# Mutating a minibinder against the acyltransferase PlsY

The target was PlsY from Thermoflexus, a membrane glycerol-3-phosphate acyltransferase.

Target sequence: MELGLRIGLWTLIAGGMGALPLAWAIGRWGMGVEIRSFGDGNPGAMNVLRAGGWRWFLPALLLEFLKGAAPIALARWIGGLSGWALVPPALAAPLGHAFTPWLRFRGGKALAVTFGVWCGLTEWRVPMLLGGLFAVTLRLFRAEGQAVRAGMLALNLLLGGAALAGFADISLWAVALGHTLLLFWTHRRSS

Starting binder sequence: MSKAEKIAKEMEEERKNNNSGKTALLILQNLEKGTPQYKEVMKLFKKFNKEVEDADPDYIDDVKDKYYDKFLKLFKKYKKYIIED

This is the structural model for those sequences.
């Protein structure tokens, strides 16, 4: 199969899986509630937590993470994609979540799916790095939006620096840039 | 403190936490299923969920405030039917 066709196929798979509003669906059909009526209105796992507690939260969080991780891991291991070929599917999964047609193109903030994509790309490495960055920025900034924006900027500096110094694939920096643009947009109404 | 007073306090706390979607659940958990009062609260809850689903994200808080008042009115109307422990 031609490389361009494989990229196109895996981008569609990643976008389609990313678009599945799994936390919202758990709320709607598992719990009988509209999770967008809680907190900030985000159709994500945190509002599942607010509505039904930890027993619903953990499956919702895991599924939202896995819908990003699985298509990227499979694109690498079965699809044979690497480097720049992974950029389109890595962007498509969180874009699918944020602009899901299942919620009339008004989806979520895409944090869990973004972590999932990085797990598919780098296994533990970038998810631990990004988790550590957010742990720091959430303590430095009271507002979630400020913390997320700062954490994504820090990720770009670290991956960009590593790429320019020859220690990391520059395509990872391109993914981080695209995720940063998206997460700035999805957190635009957050302080 | 009576069960009804405890529920009213919880409803107010959940409203302050911007979790007004939980106010209907608090009422429903404390009414007997199959009764007219349960069915009326359930009908309003389904309407609330639909209106939030259809709402522009910028106006969801307005929908939540509107329906909190409606749930509070039903709670006051039906507080004598609250199941005691």
């Amino acid at each position: 199969m031609e490389l361009g066709l494989r990229i196109g196929l895996w981008t569609l798979i990643a976008g389609g899986m990313g678009a599945l509003p799994l936390a919202w669906a758990i709320g709607r059909w598992g719990m009988g509630v509209e999770i967008r009526s809680f907190g900030d209105g985000n159709p994500g796992a945190m509002n599942v937590l607010r509505a039904g507690g930890w027993r619903w939260f953990l499956p919702a969080l895991l599924l939202e993470f896995l819908k990003g991780a699985a298509p990227i891991a499979l694109a690498r291991w079965i699809g044979g994609l690497s480097g720049w070929a992974l950029v389109p599917p890595a962007l498509a999964a969180p874009l699918g979540h944020a602009f899901t047609p299942w919620l009339r193109f008004r989806g979520g903030k895409a944090l869990a799916v973004t972590f999932g994509v990085w797990c598919g790309l780098t296994e533990w490495r970038v998810p631990m790095l990004l988790g550590g960055l957010f742990a720091v920025t959430l303590r430095l900034f009271r507002a979630e939006g400020q913390a997320v924006r700062a954490g994504m900027l820090a990720l770009n500096l670290l991956l960009g620096g590593a790429a320019l110094a020859g220690f990391a694939d520059i395509s990872l920096w391109a993914v981080a840039l695209g995720h940063t643009l998206l997460l700035f947009w999805t957190h635009r109404r957050s302080s | 403190m009576s069960k009804a007073e405890k529920i009213a306090k919880e409803m107010e706390e959940e409203r302050k936490n911007n979790n007004s979607g939980k106010t209907a659940l608090l009422i429903l958990q404390n009414l007997e299923k199959g009764t007219p009062q349960y069915k009326e609260v359930m009908k309003l809850f389904k309407k609330f969920n639909k209106e939030v689903e259809d709402a522009d994200p910028d106006y969801i808080d307005d929908v939540k405030d509107k329906y909190y008042d409606k749930f509070l009115k039903l709670f006051k109307k039906y507080k004598k039917y609250i199941i005691e422990d």

The site centred on target residues G32 to G41, where loops flank a short helical segment containing R36 and S37. This stretch offers backbone groups for hydrogen bonding and the nonpolar side chains of V33 and F38. Nearby lay the target's helical residues W24, R28, R50 and A51, and a basic loop bearing R104 and R106.

The binder was a helical protein of 85 residues. Each candidate was made from the reference, the best design up to that point, and compared with it. All structures and binding outcomes were computed, with no affinity measurements behind them.

## F45->M + D54->Q

What F45->M + D54->Q did to predicted binding was leave it about as it was. In binder helix 3, F45 had packed against target V33, and D54 had formed a salt bridge with target R104. The methionine only grazed target G32, and the neutral glutamine only grazed R104. Neither original contact appeared essential here, and the starting design remained the reference.

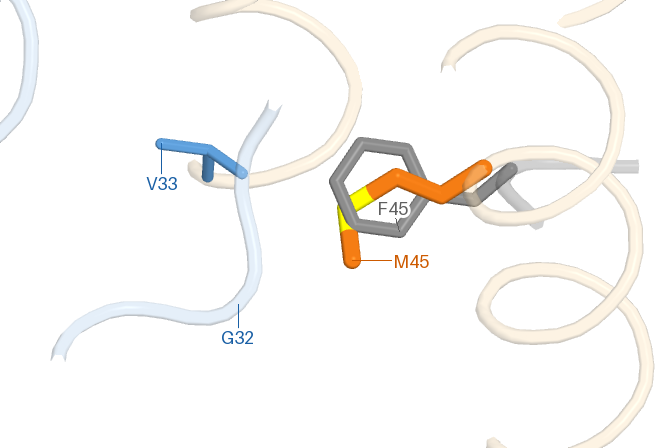
F45->M beside target G32 and V33, with the old side chain gray, the new one orange and target residues blue. These views use one predicted model apiece and draw its polar contacts as dashes; a bond that most other predictions lack is treated as absent in the text.

## D58->L

D58->L yielded a binder predicted to grip the target about as firmly as the reference. This helix 4 position gave up a salt bridge with target R189, while binder N49 gained packing against target V33 and a hydrogen bond to the backbone of target G32. The gains may have offset the loss, and the mutation was not kept.

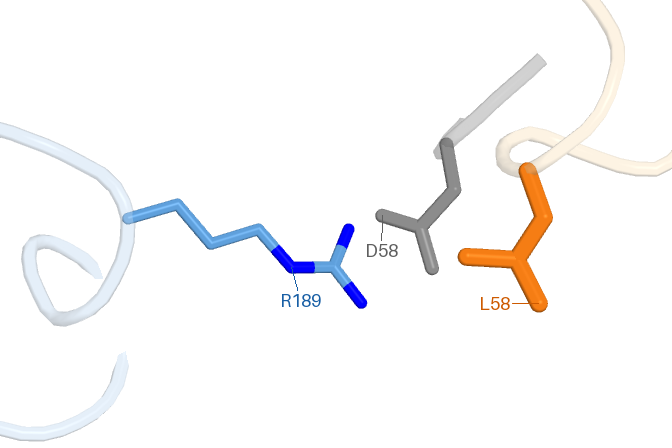
D58->L beside target R189.

## N49->Y

The N49->Y candidate was predicted to underperform the reference. Binder N49, in helix 3, had rested against target E34, but with tyrosine the binder could not be placed reliably. The aromatic ring may have been too bulky for a position so near the target loop. Asparagine stayed.

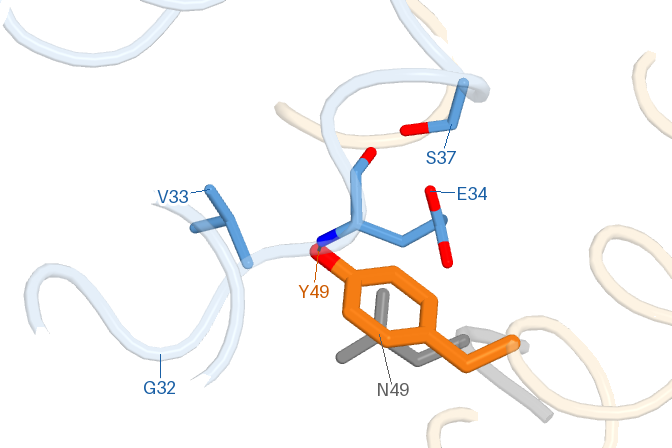
N49->Y with target G32, V33, E34 and S37.

## G21->E + D58->L

The result of G21->E + D58->L was poorer predicted binding. Binder G21, in helix 2, had lightly touched target S37 and F38, and binder D58 had paired with target R189. The candidate had no dependable pose and was set aside. Because D58->L alone had been tolerated, the likely cause was the glutamate, which put bulk and charge where glycine had only a hydrogen.

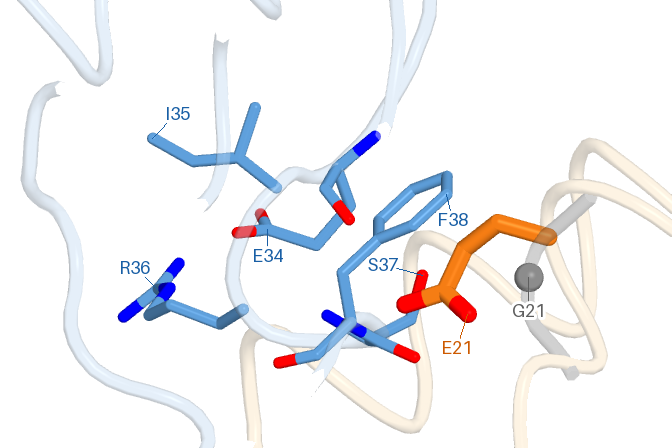
G21->E laid onto the earlier design's pose, with target E34 through F38.

## F48->L

The predicted effect of F48->L was to strengthen binding. Both side chains packed against target S37 from helix 3, so the contact changes lay elsewhere. Binder G21 gained a backbone-to-backbone hydrogen bond with target S37, binder L25 moved from target V33 to F38 and A51, and binder N18 lost its hydrogen bonding to target G39. The smaller leucine plausibly let helix 2 settle more favorably against the site. This candidate became the reference.

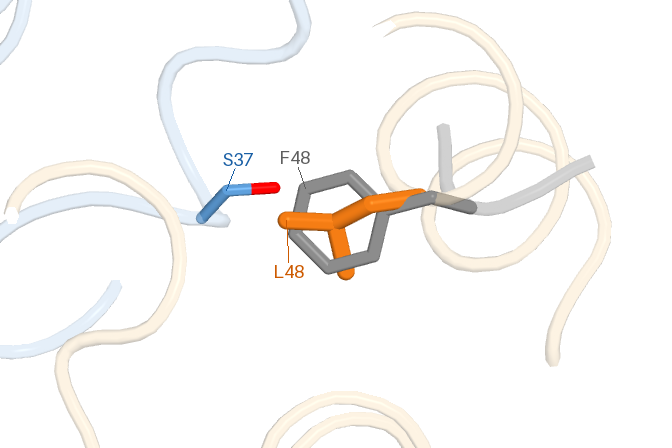
F48->L beside target S37.

## G21->Q

G21->Q produced a binder expected to hold the target far less firmly than the reference. The glycine had been hydrogen bonded to target S37, backbone to backbone, and without it no trustworthy pose emerged. Neutral glutamine had now fared poorly as well as glutamate, suggesting a shortage of room more than a problem of charge. Glycine was retained.

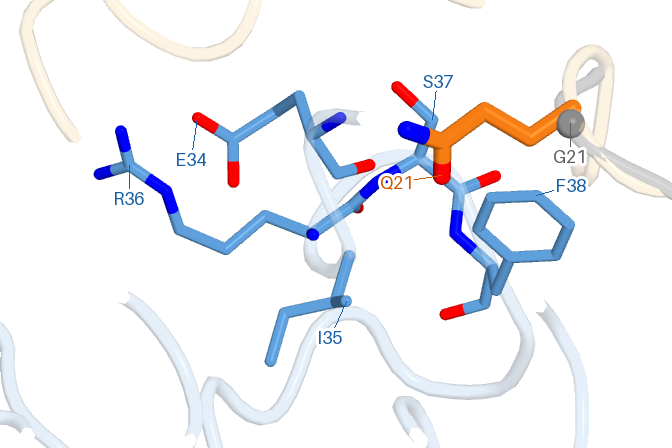
G21->Q laid onto the earlier design's pose, with target E34 through F38.

## V52->I

With V52->I, the modelled binder performed like the reference. Valine in helix 3 had packed against target E34, and isoleucine, larger by a methylene group, also reached target R36 and S37. The broader contact brought no evident benefit, so the reference stood.

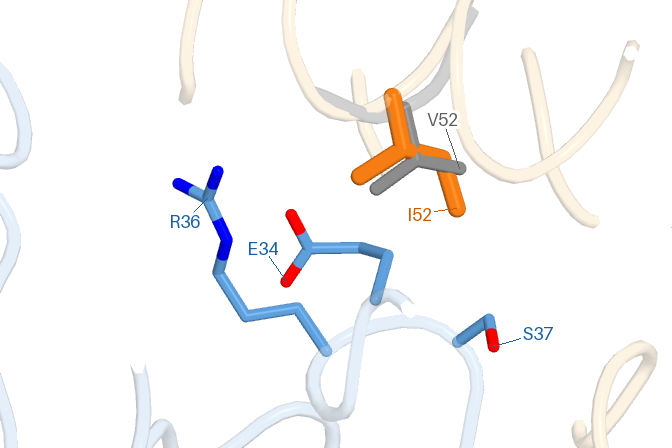
V52->I with target E34, R36 and S37.

## N19->Y

For N19->Y, the prediction was poorer binding. From the loop before helix 2, binder N19 had lain against target F38 and hydrogen bonded to the backbone of target G39. The candidate's placement was uncertain, and it was dropped. Tyrosine can also donate a hydrogen bond, but its hydroxyl probably reached too far to replace the compact amide.

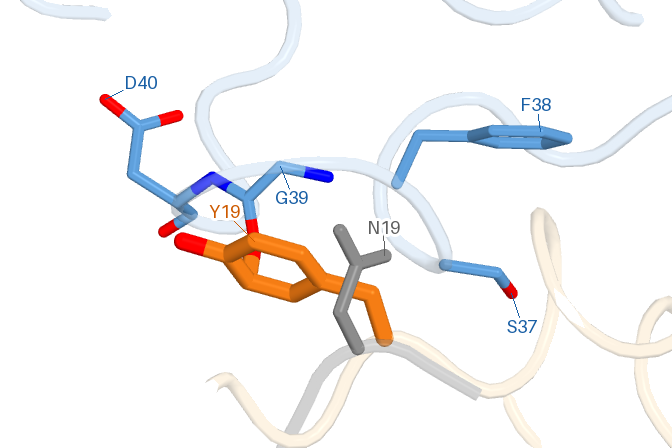
N19->Y with target S37, F38, G39 and D40.

## N18->L + S20->T

What N18->L + S20->T did to computed binding was strengthen it. Binder loop residue 18, previously without a stable contact, now brushed target S37. At binder position 20 in helix 2, a marginal contact with S37 became a hydrogen bond between backbones. Binder N49 also gained a hydrogen bond to the backbone of target G32, while binder F45 lost its packing against target F38.

The pair may have positioned the start of helix 2 better, although their contributions could not be separated. Both were carried forward.

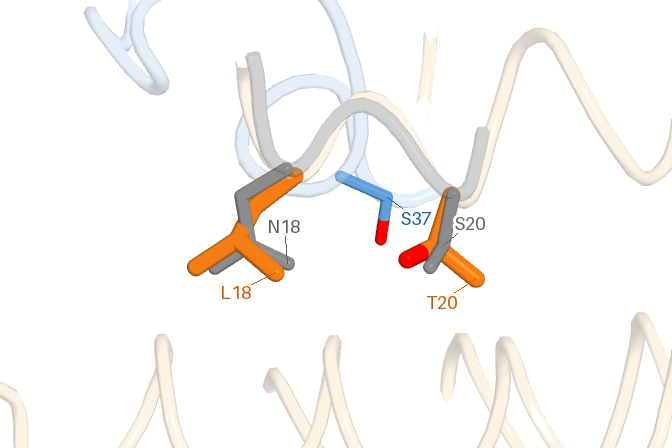
N18->L + S20->T beside target S37.

## T20->Q

T20->Q yielded a binder with a weaker predicted grip than the reference. The backbone hydrogen bond to target S37 survived, but binder N49 lost its bond to target G32, and binder E53 came near the like charge of target E34. The long glutamine may have shifted the fit in a way that compact threonine did not. Threonine stayed.

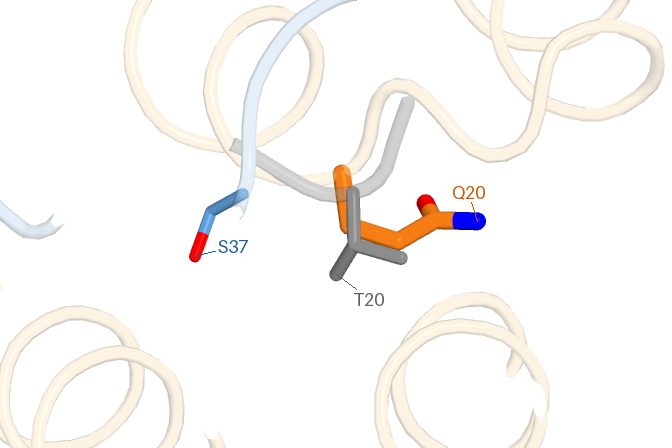
T20->Q beside target S37.

## D58->Y

The D58->Y candidate fell short of the reference in predicted binding. In this reference, binder D58 formed its salt bridge with target R106, whereas tyrosine found no lasting partner. Losing that charge pair was a plausible cause. Leucine had been tolerated here, but in a design where the aspartate paired with target R189 instead. Aspartate was kept.

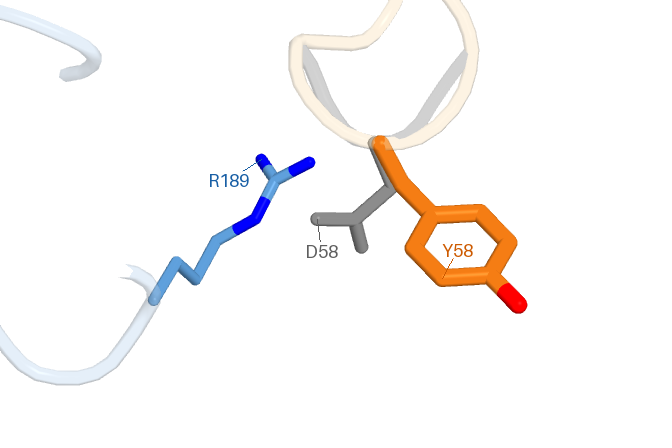
D58->Y with target R189, the old binder laid onto the new pose.

## G21->K + L48->F

The outcome of G21->K + L48->F was much poorer predicted binding. Both binder positions had engaged target S37, glycine through its backbone and leucine through packing, and the candidate could not be positioned with confidence. It combined another long side chain at position 21 with the reversal of a favorable mutation, so either or both could have contributed. Neither was kept.

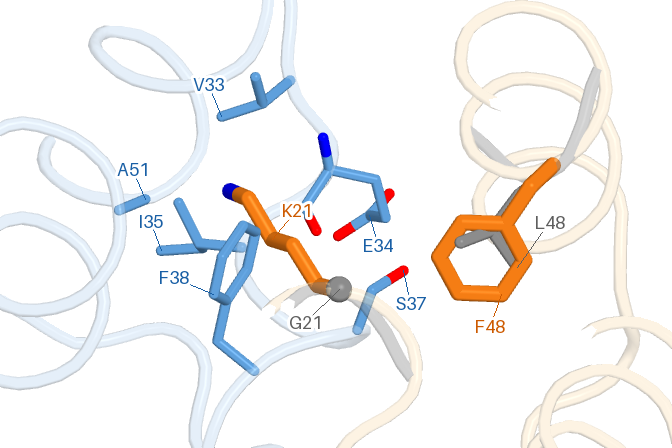
G21->K + L48->F laid onto the earlier design's pose, with target V33, E34, I35, S37, F38 and A51.

## L18->E + F45->V

The computed effect of L18->E + F45->V was to weaken binding greatly. Binder L18 had only skimmed target S37, while binder F45 had packed against target V33. No reliable complex emerged to show what replaced these contacts. Valine offers less nonpolar surface and glutamate added charge to the loop, but the loss could not be assigned to either. The reference was unchanged.

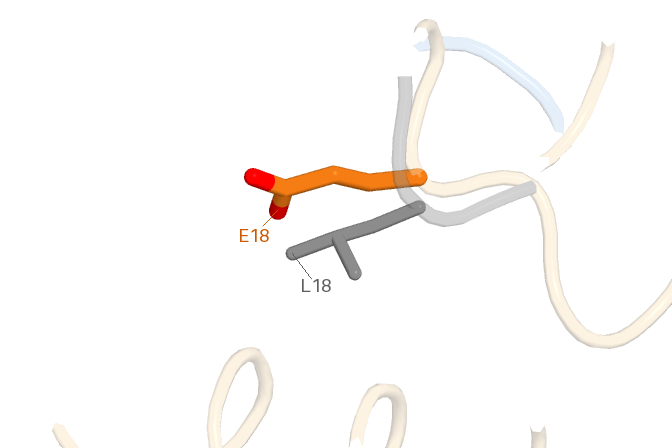
L18->E laid onto the earlier design's pose, with no target residue near enough to be drawn.

## K22->G

K22->G gave a binder predicted to grip the target far more firmly than the reference. This helix 2 position made only glancing contact with target F38, before and after. Binder F45 regained packing against F38, and binder N49 lost its hydrogen bond to the backbone of target G32.

These modest changes did not explain so large a gain. Glycine usually costs helix stability, but removing a long, positive side chain may have eased the approach to an arginine-rich site. The candidate became the reference.

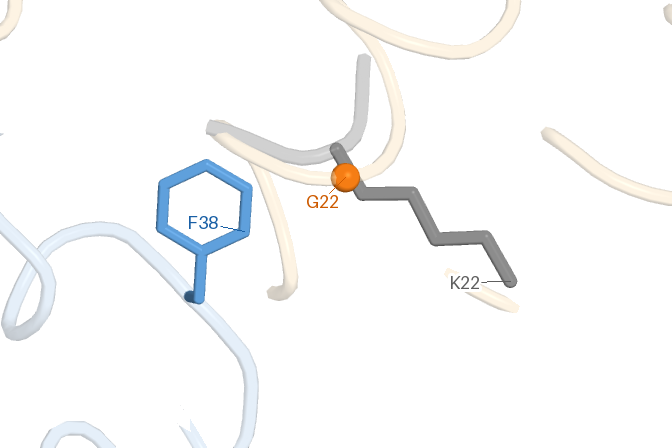
K22->G beside target F38.

## P57->T + D58->T

With P57->T + D58->T, the binder was predicted to underperform the reference by a wide margin. At the start of helix 4, binder P57 had packed against target R104 and R106, and binder D58 had formed a salt bridge with R106. Binder T57 still packed against R106 and hydrogen bonded to it, but lost R104, while T58 hardly reached R106. Lost packing, lost charge pairing or both could have been responsible, and the pair was discarded.

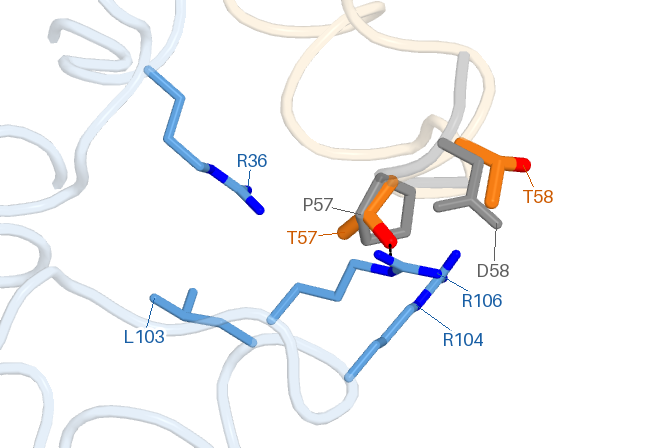
P57->T + D58->T with target R36, L103, R104 and R106.

## E53->H

For E53->H, predicted binding was essentially unaffected. Both residues packed against target W24 and R28 from helix 3. Histidine replaced the salt bridge to R28 with a hydrogen bond, but also removed a negative charge from beside target E34. Lost attraction and relieved repulsion may have cancelled, and glutamate remained.

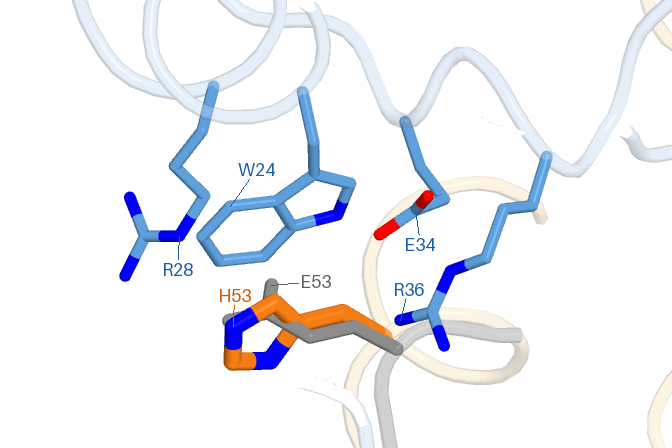
E53->H with target W24, R28, E34 and R36.

## P57->Q

What P57->Q did to predicted binding was weaken it sharply. Glutamine preserved the packing against target R106 but, like threonine, lost that against target R104. Binder D58 was not mutated this time, so replacing proline was enough for a large loss. Its rigid ring probably both shaped the start of helix 4 and supported the arginine side chains. Proline was retained.

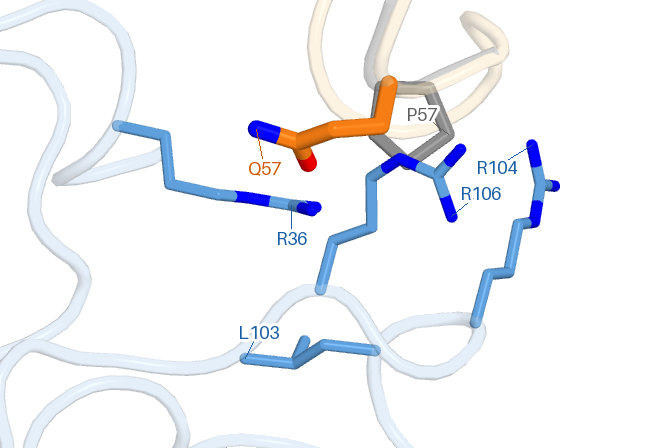
P57->Q with target R36, L103, R104 and R106.

## D54->S

D54->S yielded a binder expected to hold the target about as firmly as the reference. In this design, binder residue 54 hydrogen bonded to target R104 through its own backbone, which serine also did. Together with the earlier tolerance of glutamine, this suggested that the side chain mattered little. The mutation was not adopted.

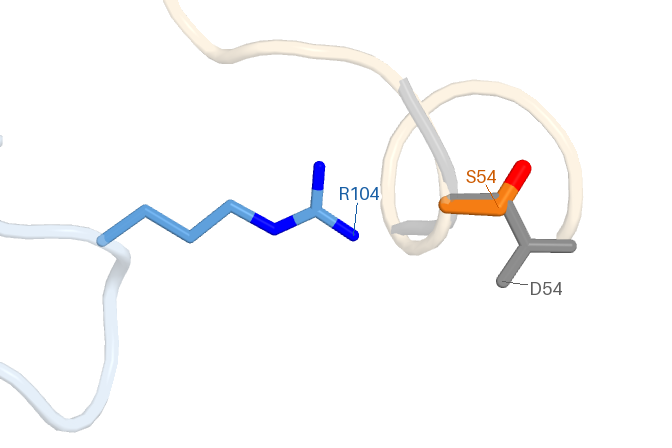
D54->S beside target R104.

## N18->L + S20->T + K22->G + F48->L

The best design overall was the reference established by K22->G, which also carried F48->L and N18->L + S20->T. It was predicted to bind far better than the starting design, and its interface was modelled with confidence.

Final binder sequence: MSKAEKIAKEMEEERKNLNTGGTALLILQNLEKGTPQYKEVMKLFKKLNKEVEDADPDYIDDVKDKYYDKFLKLFKKYKKYIIED

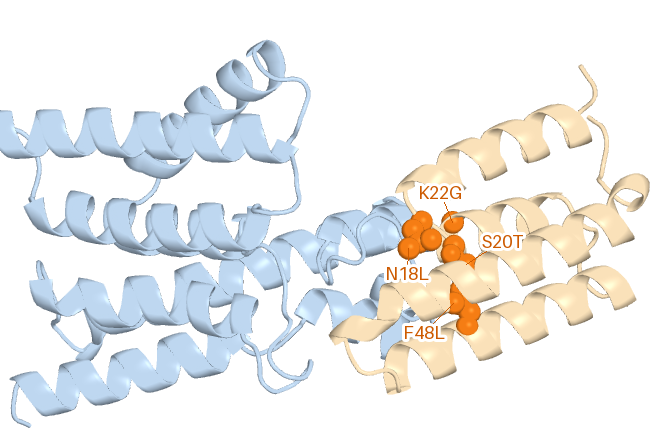
The final complex, with the target pale blue, the binder pale orange and side chains that differ from the start as orange spheres.

## What PlsY wants from a binder

The predictions favored a close backbone approach to target S37. Binder T20 and G21 supplied the hydrogen bonds, and the amide of binder N19 suited the backbone of target G39. Compact residues were preferred here: glycine at binder positions 21 and 22, and leucine over phenylalanine at 48. Threonine at 20 did better than glutamine, although its gain over serine came only together with leucine at 18.

Nonpolar packing surrounded this centre, with binder L25 against target F38 and A51, and binder F45 against target V33 and F38. Binder N49 and K64 added hydrogen bonds to the target backbone. At the target's R104 and R106, the predictions favored proline at binder position 57 followed by a negatively charged aspartate.

The changes to avoid were long side chains at binder positions 20 to 22, tyrosine at 19, 49 or 58, and replacement of P57. Binder positions 52, 53 and 54 tolerated the substitutions tried, with no gain in predicted binding.